# Nanobody replacements at the surface of an ArsR-type protein

The target is an ArsR-type helix-turn-helix domain-containing protein from Devosiaceae, and the sequence used may represent one domain of it.

Target sequence: MSTALIDHGQLTDIAEIFRLLGDPGRLRIMLCCLEEAKPVGRIAEELSLPQPSVSRHLRLLRGSRLMARERKGKQVFYRVAEDNVRSILLNAVAHLADGPRP

Starting nanobody sequence: QVQLVESGGGLVQAGGSLRLSCAASGIAFIGYVMAWYRQDPGKQRALVARIGSRGGTGYDDSVKGRFTISRDNAKNTVHLQMNSLKPEDTAVYYCNAYFFVLNRQYWGQGTQVTVSS

The predicted pose of the binder on its target:
Amino acid sequence: MSTALIDHGQLTDIAEIFRLLGDPGRLRIMLCCLEEAKPVGRIAEELSLPQPSVSRHLRLLRGSRLMARERKGKQVFYRVAEDNVRSILLNAVAHLADGPRP
Amino acid sequence: QVQLVESGGGLVQAGGSLRLSCAASGIAFIGYVMAWYRQDPGKQRALVARIGSRGGTGYDDSVKGRFTISRDNAKNTVHLQMNSLKPEDTAVYYCNAYFFVLNRQYWGQGTQVTVSS
């Protein structure tokens, strides 16, 4: 069992992903882009957040590879980076979206 | 971009059955609570049935035991099986998709159901 210490860096990387996901503001940004890539101005408008705040969160989410940046012509768009990240977000939402409403 | 397309409406005799279908595109379907609403002339749309992504259902009391809502997450479809239809069931029926975490919803164009006596 002594080899577990050599692989500790991967567990730290996993923990960092969950730390980044544990912020409601960052979650709203990722969920806002779940179905389509969007430029920062659209994200800020839809979420009613200051654009500098959205840009700061996007920088963190890109650095961790939770979101990706795409250039289309003169605009930059942001999307959820990978299908497995999308699945984590969708499963969390789906877990809470399973009940009757009046 | 987002579309909810209803089908399966029409004219049917009292006591008969219809199956409504709603095909969804442009949404991450499993993240949505799906529902059927009805609208009578001059009234607000009223919930008929709803189904969550894990299959939890809710029904208006007037349709319990007669209507069954179901969903197919692989095909992005939701259905309403309408049995033992009554003239009072006559209305336009709308598909609804609700994404609660962002308080967003989408509506279909509606499908007419007419039950004759």
């Amino acid at each position: 069992m002594s080899t577990a210490l050599i692989d500790h860096g991967q567990l730290t990387d996993i923990a960092e992903i969950f730390r980044l996901l544990g912020d409601p503001g960052r979650l709203r940004i990722m969920l806002c882009c779940l179905e389509e890539a969007k430029p920062v101005g659209r994200i800020a408008e839809e979420l009613s957040l200051p654009q500098p705040s959205v840009s700061r969160h996007l920088r963190l989410l890109r650095g961790s590879r939770l979101m990706a940046r795409e250039r289309k012509g003169k605009q930059v768009f942001y999307r959820v980076a990978e299908d497995n990240v999308r699945s984590i977000l969708l499963n969390a939402v789906a877990h809470l979206a399973d009940g009757p409403r009046p | 971009q987002v579309q909810l397309v209803e089908s399966g409406g029409g004219l049917v005799q009292a006591g008969g059955s219809l199956r409504l279908s709603c095909a969804a595109s442009g949404i991450a379907f499993i993240g949505y609570v799906m529902a059927w609403y009805r609208q009578d002339p001059g009234k607000q749309r009223a919930l008929v049935a709803r189904i969550g992504s894990r299959g939890g259902t809710g029904y208006d009391d007037s349709v319990k035991g007669r209507f069954t809502i179901s969903r197919d997450n692989a095909k992005n479809t939701v259905h309403l099986q309408m049995n033992s239809l009554k003239p009072e069931d006559t209305a336009v029926y709308y598909c609804n998709a609700y994404f609660f975490v962002l308080n967003r919803q989408y509506w279909g164009q509606g499908t007419q159901v007419t039950v004759s006596s």

The site combines nonpolar helical residues of the target, including Leu31, Leu90, Val93, Ala94 and Ala97, with charged residues such as Glu35, Asp98 and Arg101. The binder approaches it through its three complementarity-determining loops, CDR1 to CDR3.

All structures, and all gains, losses or ties in binding, are computed rather than measured. Numbering is sequential along each chain and follows no antibody scheme. Every replacement is in the binder, and each trial modifies the running best, initially the starting nanobody.

## Trial 1: Position 100

In p.Phe100Glu, a carboxylate replaces a CDR3 ring resting against target Leu96 and Ala97. Predicted affinity is about the same, and the starting design is retained. Glu100 only grazes target Leu96, so the ring's packing appears dispensable, although contacts also shift elsewhere.

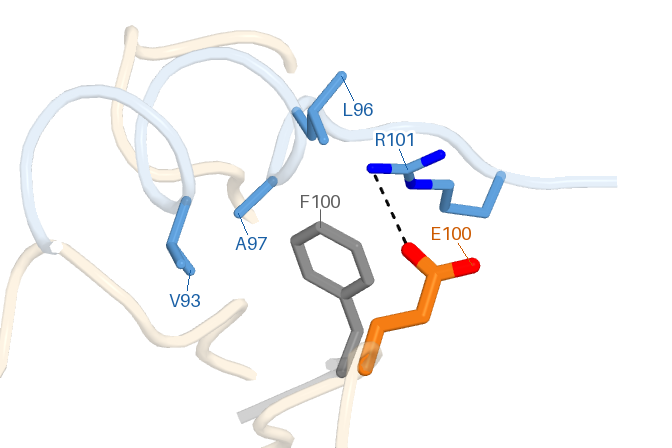
Binder p.Phe100Glu is shown with the old side chain gray, the new one orange, and target Val93, Leu96, Ala97 and Arg101 blue. These views use one predicted model apiece and draw its polar contacts as dashes; the text follows the consensus of the predictions, so the two can differ.

## Trial 2: Position 53

Binder Ser53 in CDR2 touches target Ala94 and hydrogen-bonds to its backbone; p.Ser53Ala removes the hydroxyl. The variant scores level with the running best and is not adopted. Ala53 keeps the packing without the hydrogen bond, which suggests that the bond contributes little.

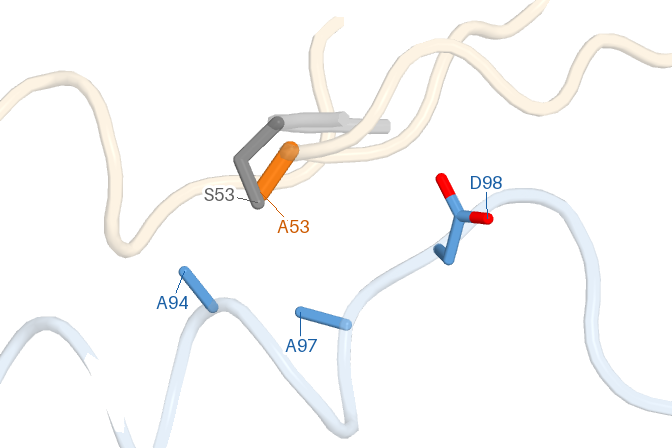
Binder p.Ser53Ala appears with target Ala94, Ala97 and Asp98.

## Trial 3: Position 26

The replacement p.Gly26Ser adds a small polar side chain where CDR1 scarcely reaches target Glu35. It is expected to enhance affinity and joins the running best.

Ser26 hydrogen-bonds to target Glu35, binder Val2 gains contact with it, and a backbone hydrogen bond to it shifts from binder Ala28 to Ile27. The hydroxyl probably helps by giving the carboxylate another well-placed donor.

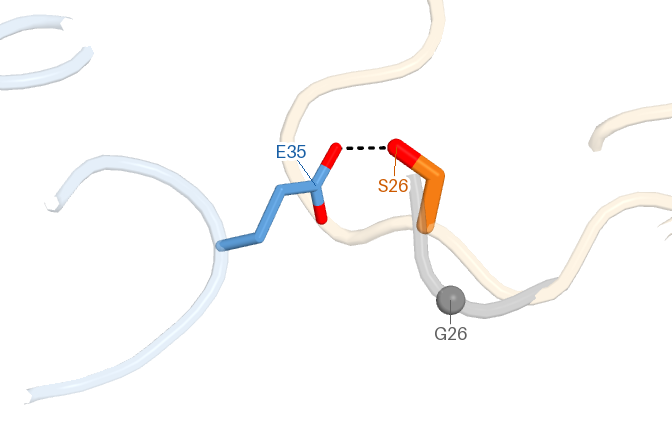
Binder p.Gly26Ser appears with target Glu35.

## Trial 4: Positions 28, 52 and 53

Before p.Ala28Ser/p.Gly52Leu/p.Ser53Tyr, binder Ala28 contacts target Leu34 and Leu90, Gly52 skims target Ala97 and Asp98, and Ser53 packs and hydrogen-bonds at target Ala94. The combination is strongly disfavored by the calculation. No reliable binding arrangement emerges. Two bulky CDR2 side chains may crowd the helix, but no single replacement can be blamed.

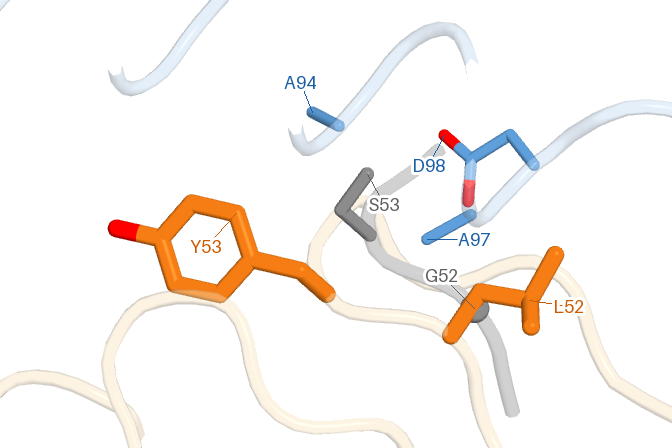
Binder p.Gly52Leu/p.Ser53Tyr is shown with target Ala94, Ala97 and Asp98.

## Trial 5: Position 102

With p.Leu102Asn, an amide replaces a CDR3 side chain lying against target Leu31 and Cys32. The variant is predicted to bind more weakly. Asn102 makes no persistent target contact, probably because a polar group, even of similar size, suits this nonpolar patch poorly.

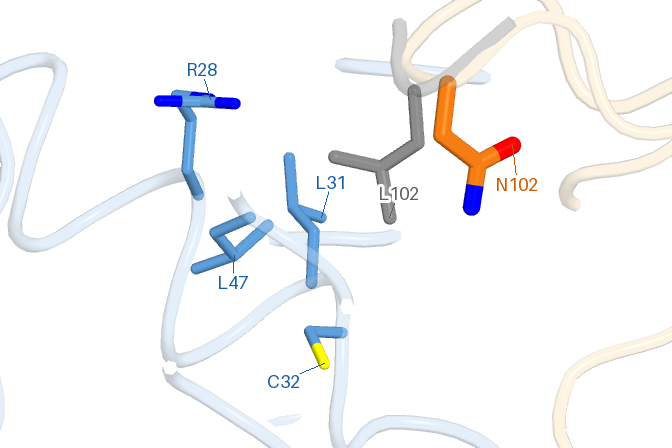
Binder p.Leu102Asn appears with target Arg28, Leu31, Cys32 and Leu47.

## Trial 6: Positions 53, 56 and 58

The set p.Ser53Pro/p.Gly56Pro/p.Gly58Asn alters CDR2, where Ser53 touches and hydrogen-bonds to target Ala94, Gly56 brushes target Asp98, and Gly58 has no stable contact. It is predicted to boost binding, and all three replacements are carried forward.

Pro53 sits against target Ala94, Ala97 and Asp98, Pro56 meets target Asp98, and Asn58 stays unengaged. Binder Arg54 loses its salt bridge to target Asp98, and binder Val33 its packing against target Ala97. The prolines may compensate by stiffening the loop and adding compact contacts, although individual contributions are unresolved.

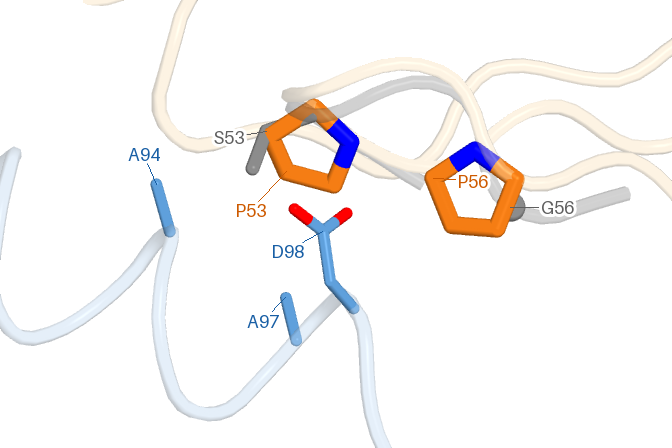
Binder p.Ser53Pro/p.Gly56Pro is shown with target Ala94, Ala97 and Asp98.

## Trial 7: Positions 26, 27 and 30

In p.Ser26Phe/p.Ile27Tyr/p.Ile30Val, three CDR1 contacts are involved. Ser26 and the Ile27 backbone hydrogen-bond to target Glu35, Ile27 touches target Leu34 and Glu35, and Ile30 meets target Leu90. The variant scores below the running best.

Tyr27 keeps the backbone bond, hydrogen-bonds to target Asp83 and contacts target Arg86, while Val30 still reaches target Leu90. However, binder positions 26 and 32 both lose their hydrogen bonds to target Glu35, which may outweigh the gains.

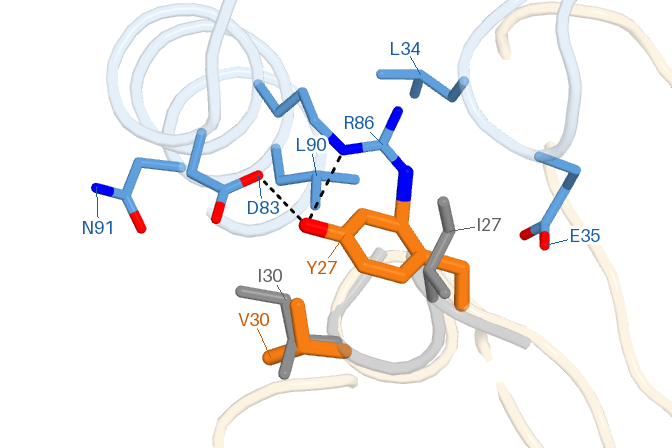
Binder p.Ile27Tyr/p.Ile30Val appears with target Leu34, Glu35, Asp83, Arg86, Leu90 and Asn91.

## Trial 8: Positions 27, 99 and 102

The set p.Ile27Tyr/p.Phe99Tyr/p.Leu102Tyr introduces three tyrosines. Beforehand, Ile27 contacts target Leu34 and Glu35, Phe99 covers target Leu31, Leu34 and Val93, and Leu102 meets target Leu31 and Cys32. The change is expected to reduce affinity sharply.

Tyr27 contacts target Glu35 and Arg86. Tyr102 keeps its predecessor's contacts, adds target Leu47 and hydrogen-bonds to the target Arg28 backbone. Tyr99 trades its packing for a hydrogen bond to the backbone of target Leu31, a residue that binder Val101 no longer covers. The new polar bonds seem a poor exchange for nonpolar burial, though no replacement is isolated.

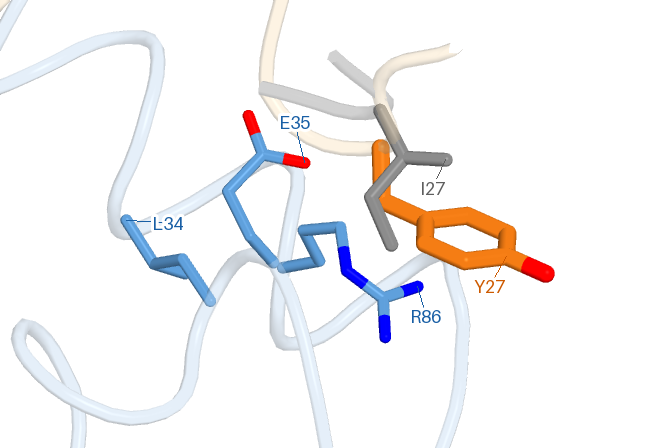
Binder p.Ile27Tyr is shown with target Leu34, Glu35 and Arg86.

## Trial 9: Positions 31, 52 and 101

All three loops change in p.Gly31Pro/p.Gly52Gln/p.Val101Leu. Binder Gly31 grazes target Leu90 and Val93, Gly52 grazes target Asp98, and Val101 rests on target Leu31 and Val93. The variant scores far below the running best and cannot be placed confidently on the target. Losing the glycines may distort the loops, but no contacts are available to explain the result.

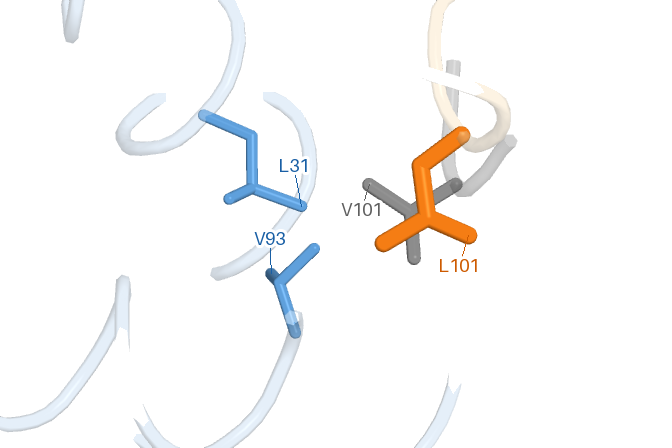
Binder p.Val101Leu appears with target Leu31 and Val93.

## Trial 10: Position 26

The replacement p.Ser26Tyr puts an aromatic residue in place of the serine that hydrogen-bonds to target Glu35. It is predicted to diminish binding. Tyr26 hardly contacts that glutamate, binder Val2 loses it, and the backbone bond returns from binder Ile27 to Ala28. Tyrosine probably holds its hydroxyl too far out to substitute for serine.

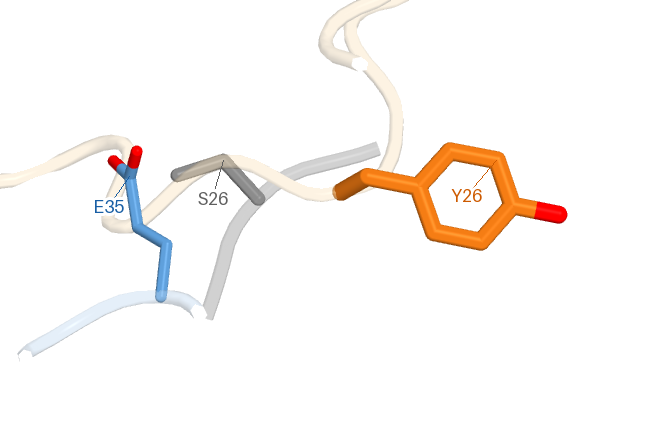
Binder p.Ser26Tyr is shown with target Glu35.

## Trial 11: Positions 33, 55 and 104

The set p.Val33Pro/p.Gly55Ser/p.Arg104Pro changes residues in marginal contact with target Ala97, Asp98 and Glu46, respectively. The variant is predicted to bind much more weakly, and its placement is uncertain. Proline restricts the backbone and removes an amide hydrogen, so disturbed structure near the loop bases is one possible cause.

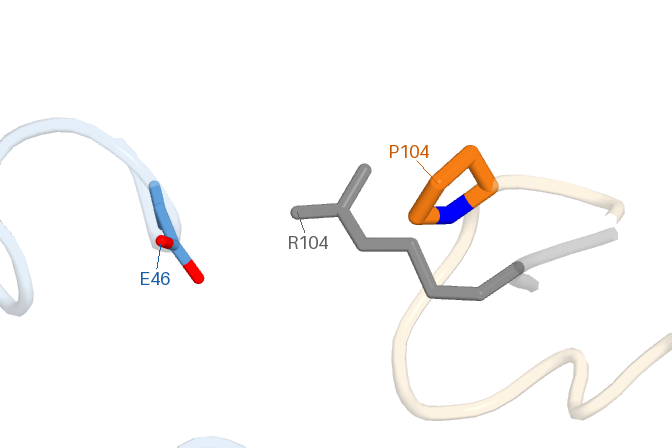
Binder p.Arg104Pro appears with target Glu46, with the variant laid onto the earlier design's pose.

## Trial 12: Position 53

With p.Pro53Leu, a larger, more flexible residue replaces the proline against target Ala94, Ala97 and Asp98. This is disfavored by the calculation. Leu53 keeps both alanine contacts and exchanges target Asp98 for Val93, while binder Arg54 gains contacts with target Ala94 and His95. The contacts alone do not explain the decline; proline's compact shape or backbone restraint may matter.

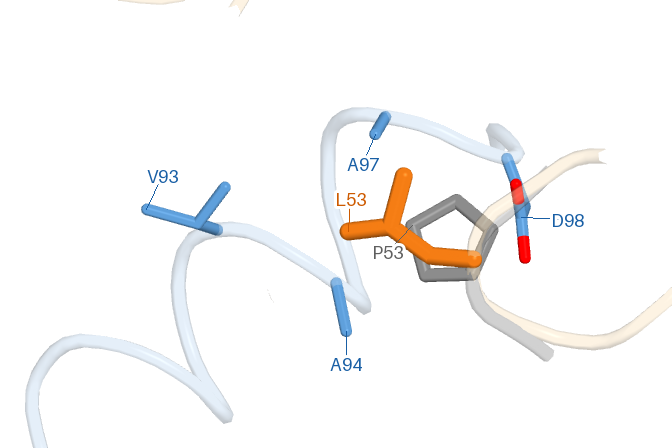
Binder p.Pro53Leu is shown with target Val93, Ala94, Ala97 and Asp98.

## Trial 13: Position 30

The replacement p.Ile30Leu moves the branch point of a CDR1 side chain touching target Leu90. The variant is predicted to bind more tightly and becomes the running best. Leu30 spans target Leu90 and Ala94, one helical turn apart, although binder Ile27 loses contact with target Leu34. Because the two residues are isomers, better shape matching is the likely explanation.

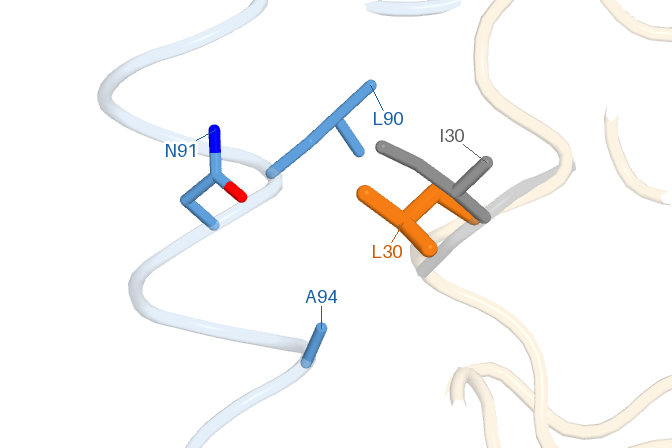
Binder p.Ile30Leu appears with target Leu90, Asn91 and Ala94.

## Trial 14: Position 31

In p.Gly31Leu, a nonpolar side chain is added where the binder lightly touches target Leu90 and Val93. Affinity is expected to fall steeply. Binder Leu31 contacts target Leu34, Leu90 and Val93, but binder Ala28, Phe99 and Phe100 lose target Leu90, Leu34 and Arg101, respectively. The leucine appears to displace neighbors from surface they already cover.

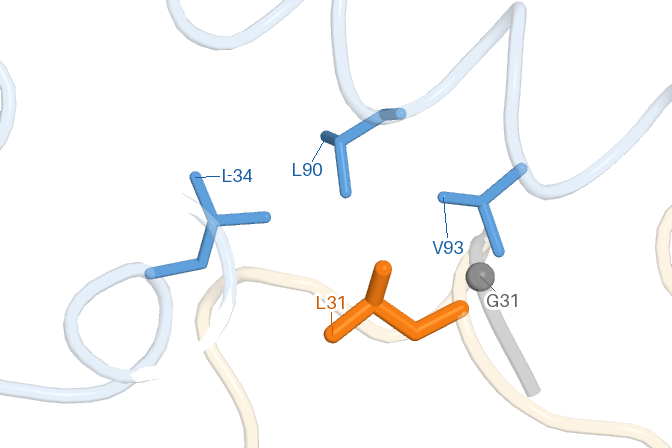
Binder p.Gly31Leu is shown with target Leu34, Leu90 and Val93.

## Trial 15: Position 101

Binder Val101 lies against target Leu31 and Val93, and p.Val101Pro substitutes a ring of similar size. Predicted binding is essentially unchanged, so valine stays. Pro101 preserves both contacts, suggesting that either compact nonpolar residue can fill this space.

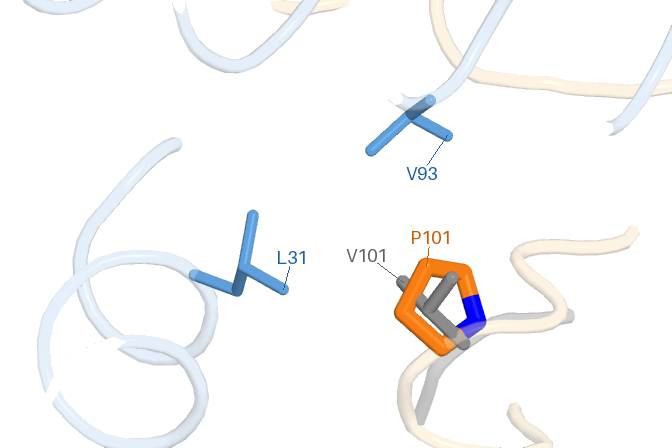
Binder p.Val101Pro appears with target Leu31 and Val93.

## Trial 16: Positions 27, 30 and 53

Before p.Ile27Glu/p.Leu30Tyr/p.Pro53Tyr, Ile27 contacts target Glu35 and Arg86, Leu30 spans target Leu90 and Ala94, and Pro53 meets target Ala94, Ala97 and Asp98. The calculation strongly disfavors the variant and yields no dependable complex. Repulsion from target Glu35 and aromatic crowding along the helix are both plausible, but cannot be separated.

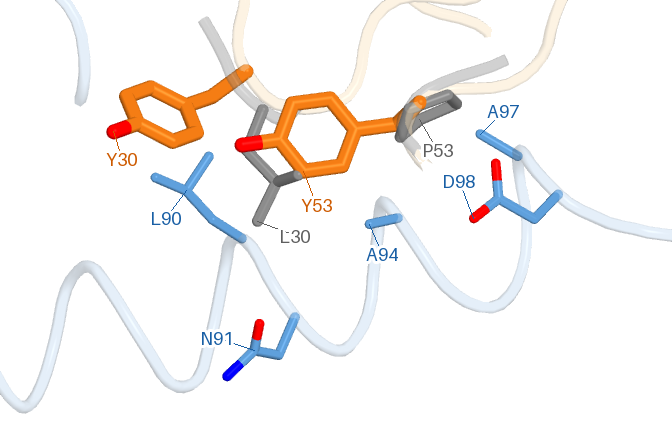
Binder p.Leu30Tyr/p.Pro53Tyr is shown with target Leu90, Asn91, Ala94, Ala97 and Asp98.

## Trial 17: Position 33

The replacement p.Val33Gly removes a side chain that only brushes target Ala97. It is expected to reduce affinity. Gly33 has no lasting target contact, and binder Phe100 loses target Arg101, while binder Leu30 gains target Asn91. Valine may act mainly by supporting the neighboring loops.

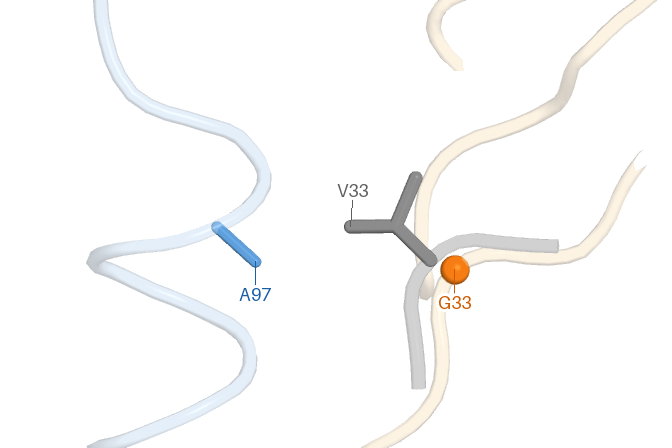
Binder p.Val33Gly appears with target Ala97.

## Trial 18: Position 100

With p.Phe100Pro, proline replaces the ring that now contacts target Leu96, Ala97 and Arg101. The variant scores below the running best. Pro100 retains only a glancing contact with target Ala97. Since glutamate is tolerated in trial 1, proline's backbone constraint probably matters beyond the lost packing.

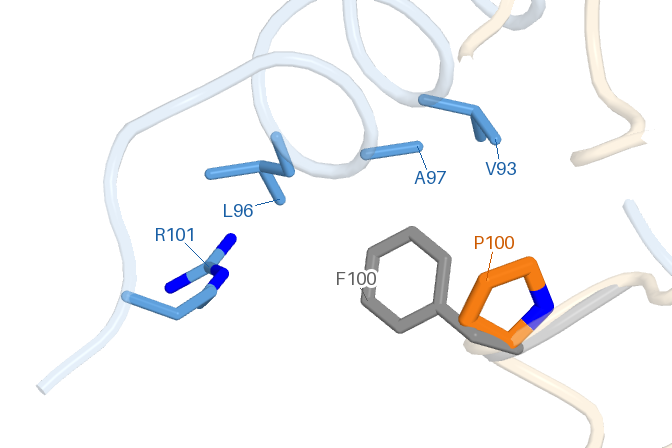
Binder p.Phe100Pro is shown with target Val93, Leu96, Ala97 and Arg101.

## Trial 19: Position 100

Here p.Phe100Glu recurs in the updated running best, where Phe100 touches target Leu96, Ala97 and Arg101. The calculation favors neither version, and phenylalanine is retained. Glu100 forms a salt bridge with target Arg101, which may offset the loss of the ring's packing and of the contact between binder Val101 and target Leu31.

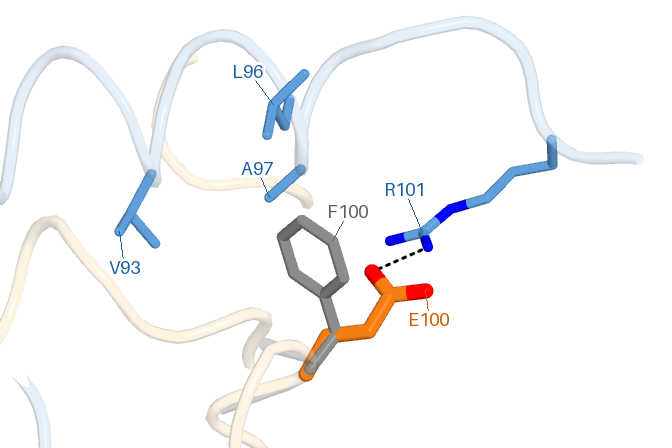
Binder p.Phe100Glu appears with target Val93, Leu96, Ala97 and Arg101.

## Final design and target preferences

The overall best design, from trial 13, carries p.Gly26Ser/p.Ile30Leu/p.Ser53Pro/p.Gly56Pro/p.Gly58Asn. It scores far above the starting nanobody, and its interface is predicted with confidence.

Final nanobody sequence: QVQLVESGGGLVQAGGSLRLSCAASSIAFLGYVMAWYRQDPGKQRALVARIGPRGPTNYDDSVKGRFTISRDNAKNTVHLQMNSLKPEDTAVYYCNAYFFVLNRQYWGQGTQVTVSS

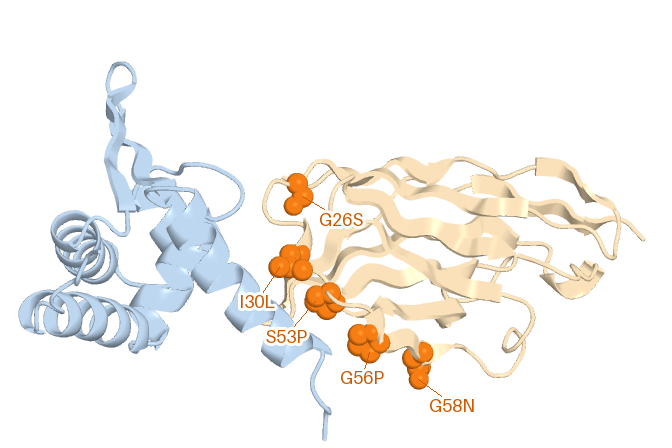
The whole final complex shows the target in pale blue, the binder in pale orange, and side chains that differ from the start as orange spheres.

The predictions favor a binder that surrounds target Glu35 with hydrogen-bond donors: a short Ser26 side chain, the Ile27 backbone and Tyr32. Along the target helix from Leu90 to Asp98, they favor closely fitting aliphatic residues, namely binder Leu30 and Pro53. Binder Arg54 adds hydrogen bonds to target Asn91 and Asp98, while Pro56 and Asn58 are supported only as part of a group.

The target patch of Leu31, Cys32, Leu34 and Val93 is best matched in the models by nonpolar binder residues: Phe99, Leu102, and valine or proline at 101. Binder position 100, near target Arg101, accepts either phenylalanine or glutamate.

In the binder, the predictions argue against aromatic residues at 26, bulk at 31, glycine at 33, leucine in place of Pro53, proline at 100 and asparagine at 102. Both combinations that enlarge Gly52 also fare very poorly, though that position is never tested alone. Across this site, added contacts tend to be disfavored when they displace existing nonpolar packing or the hydrogen bonds to target Glu35.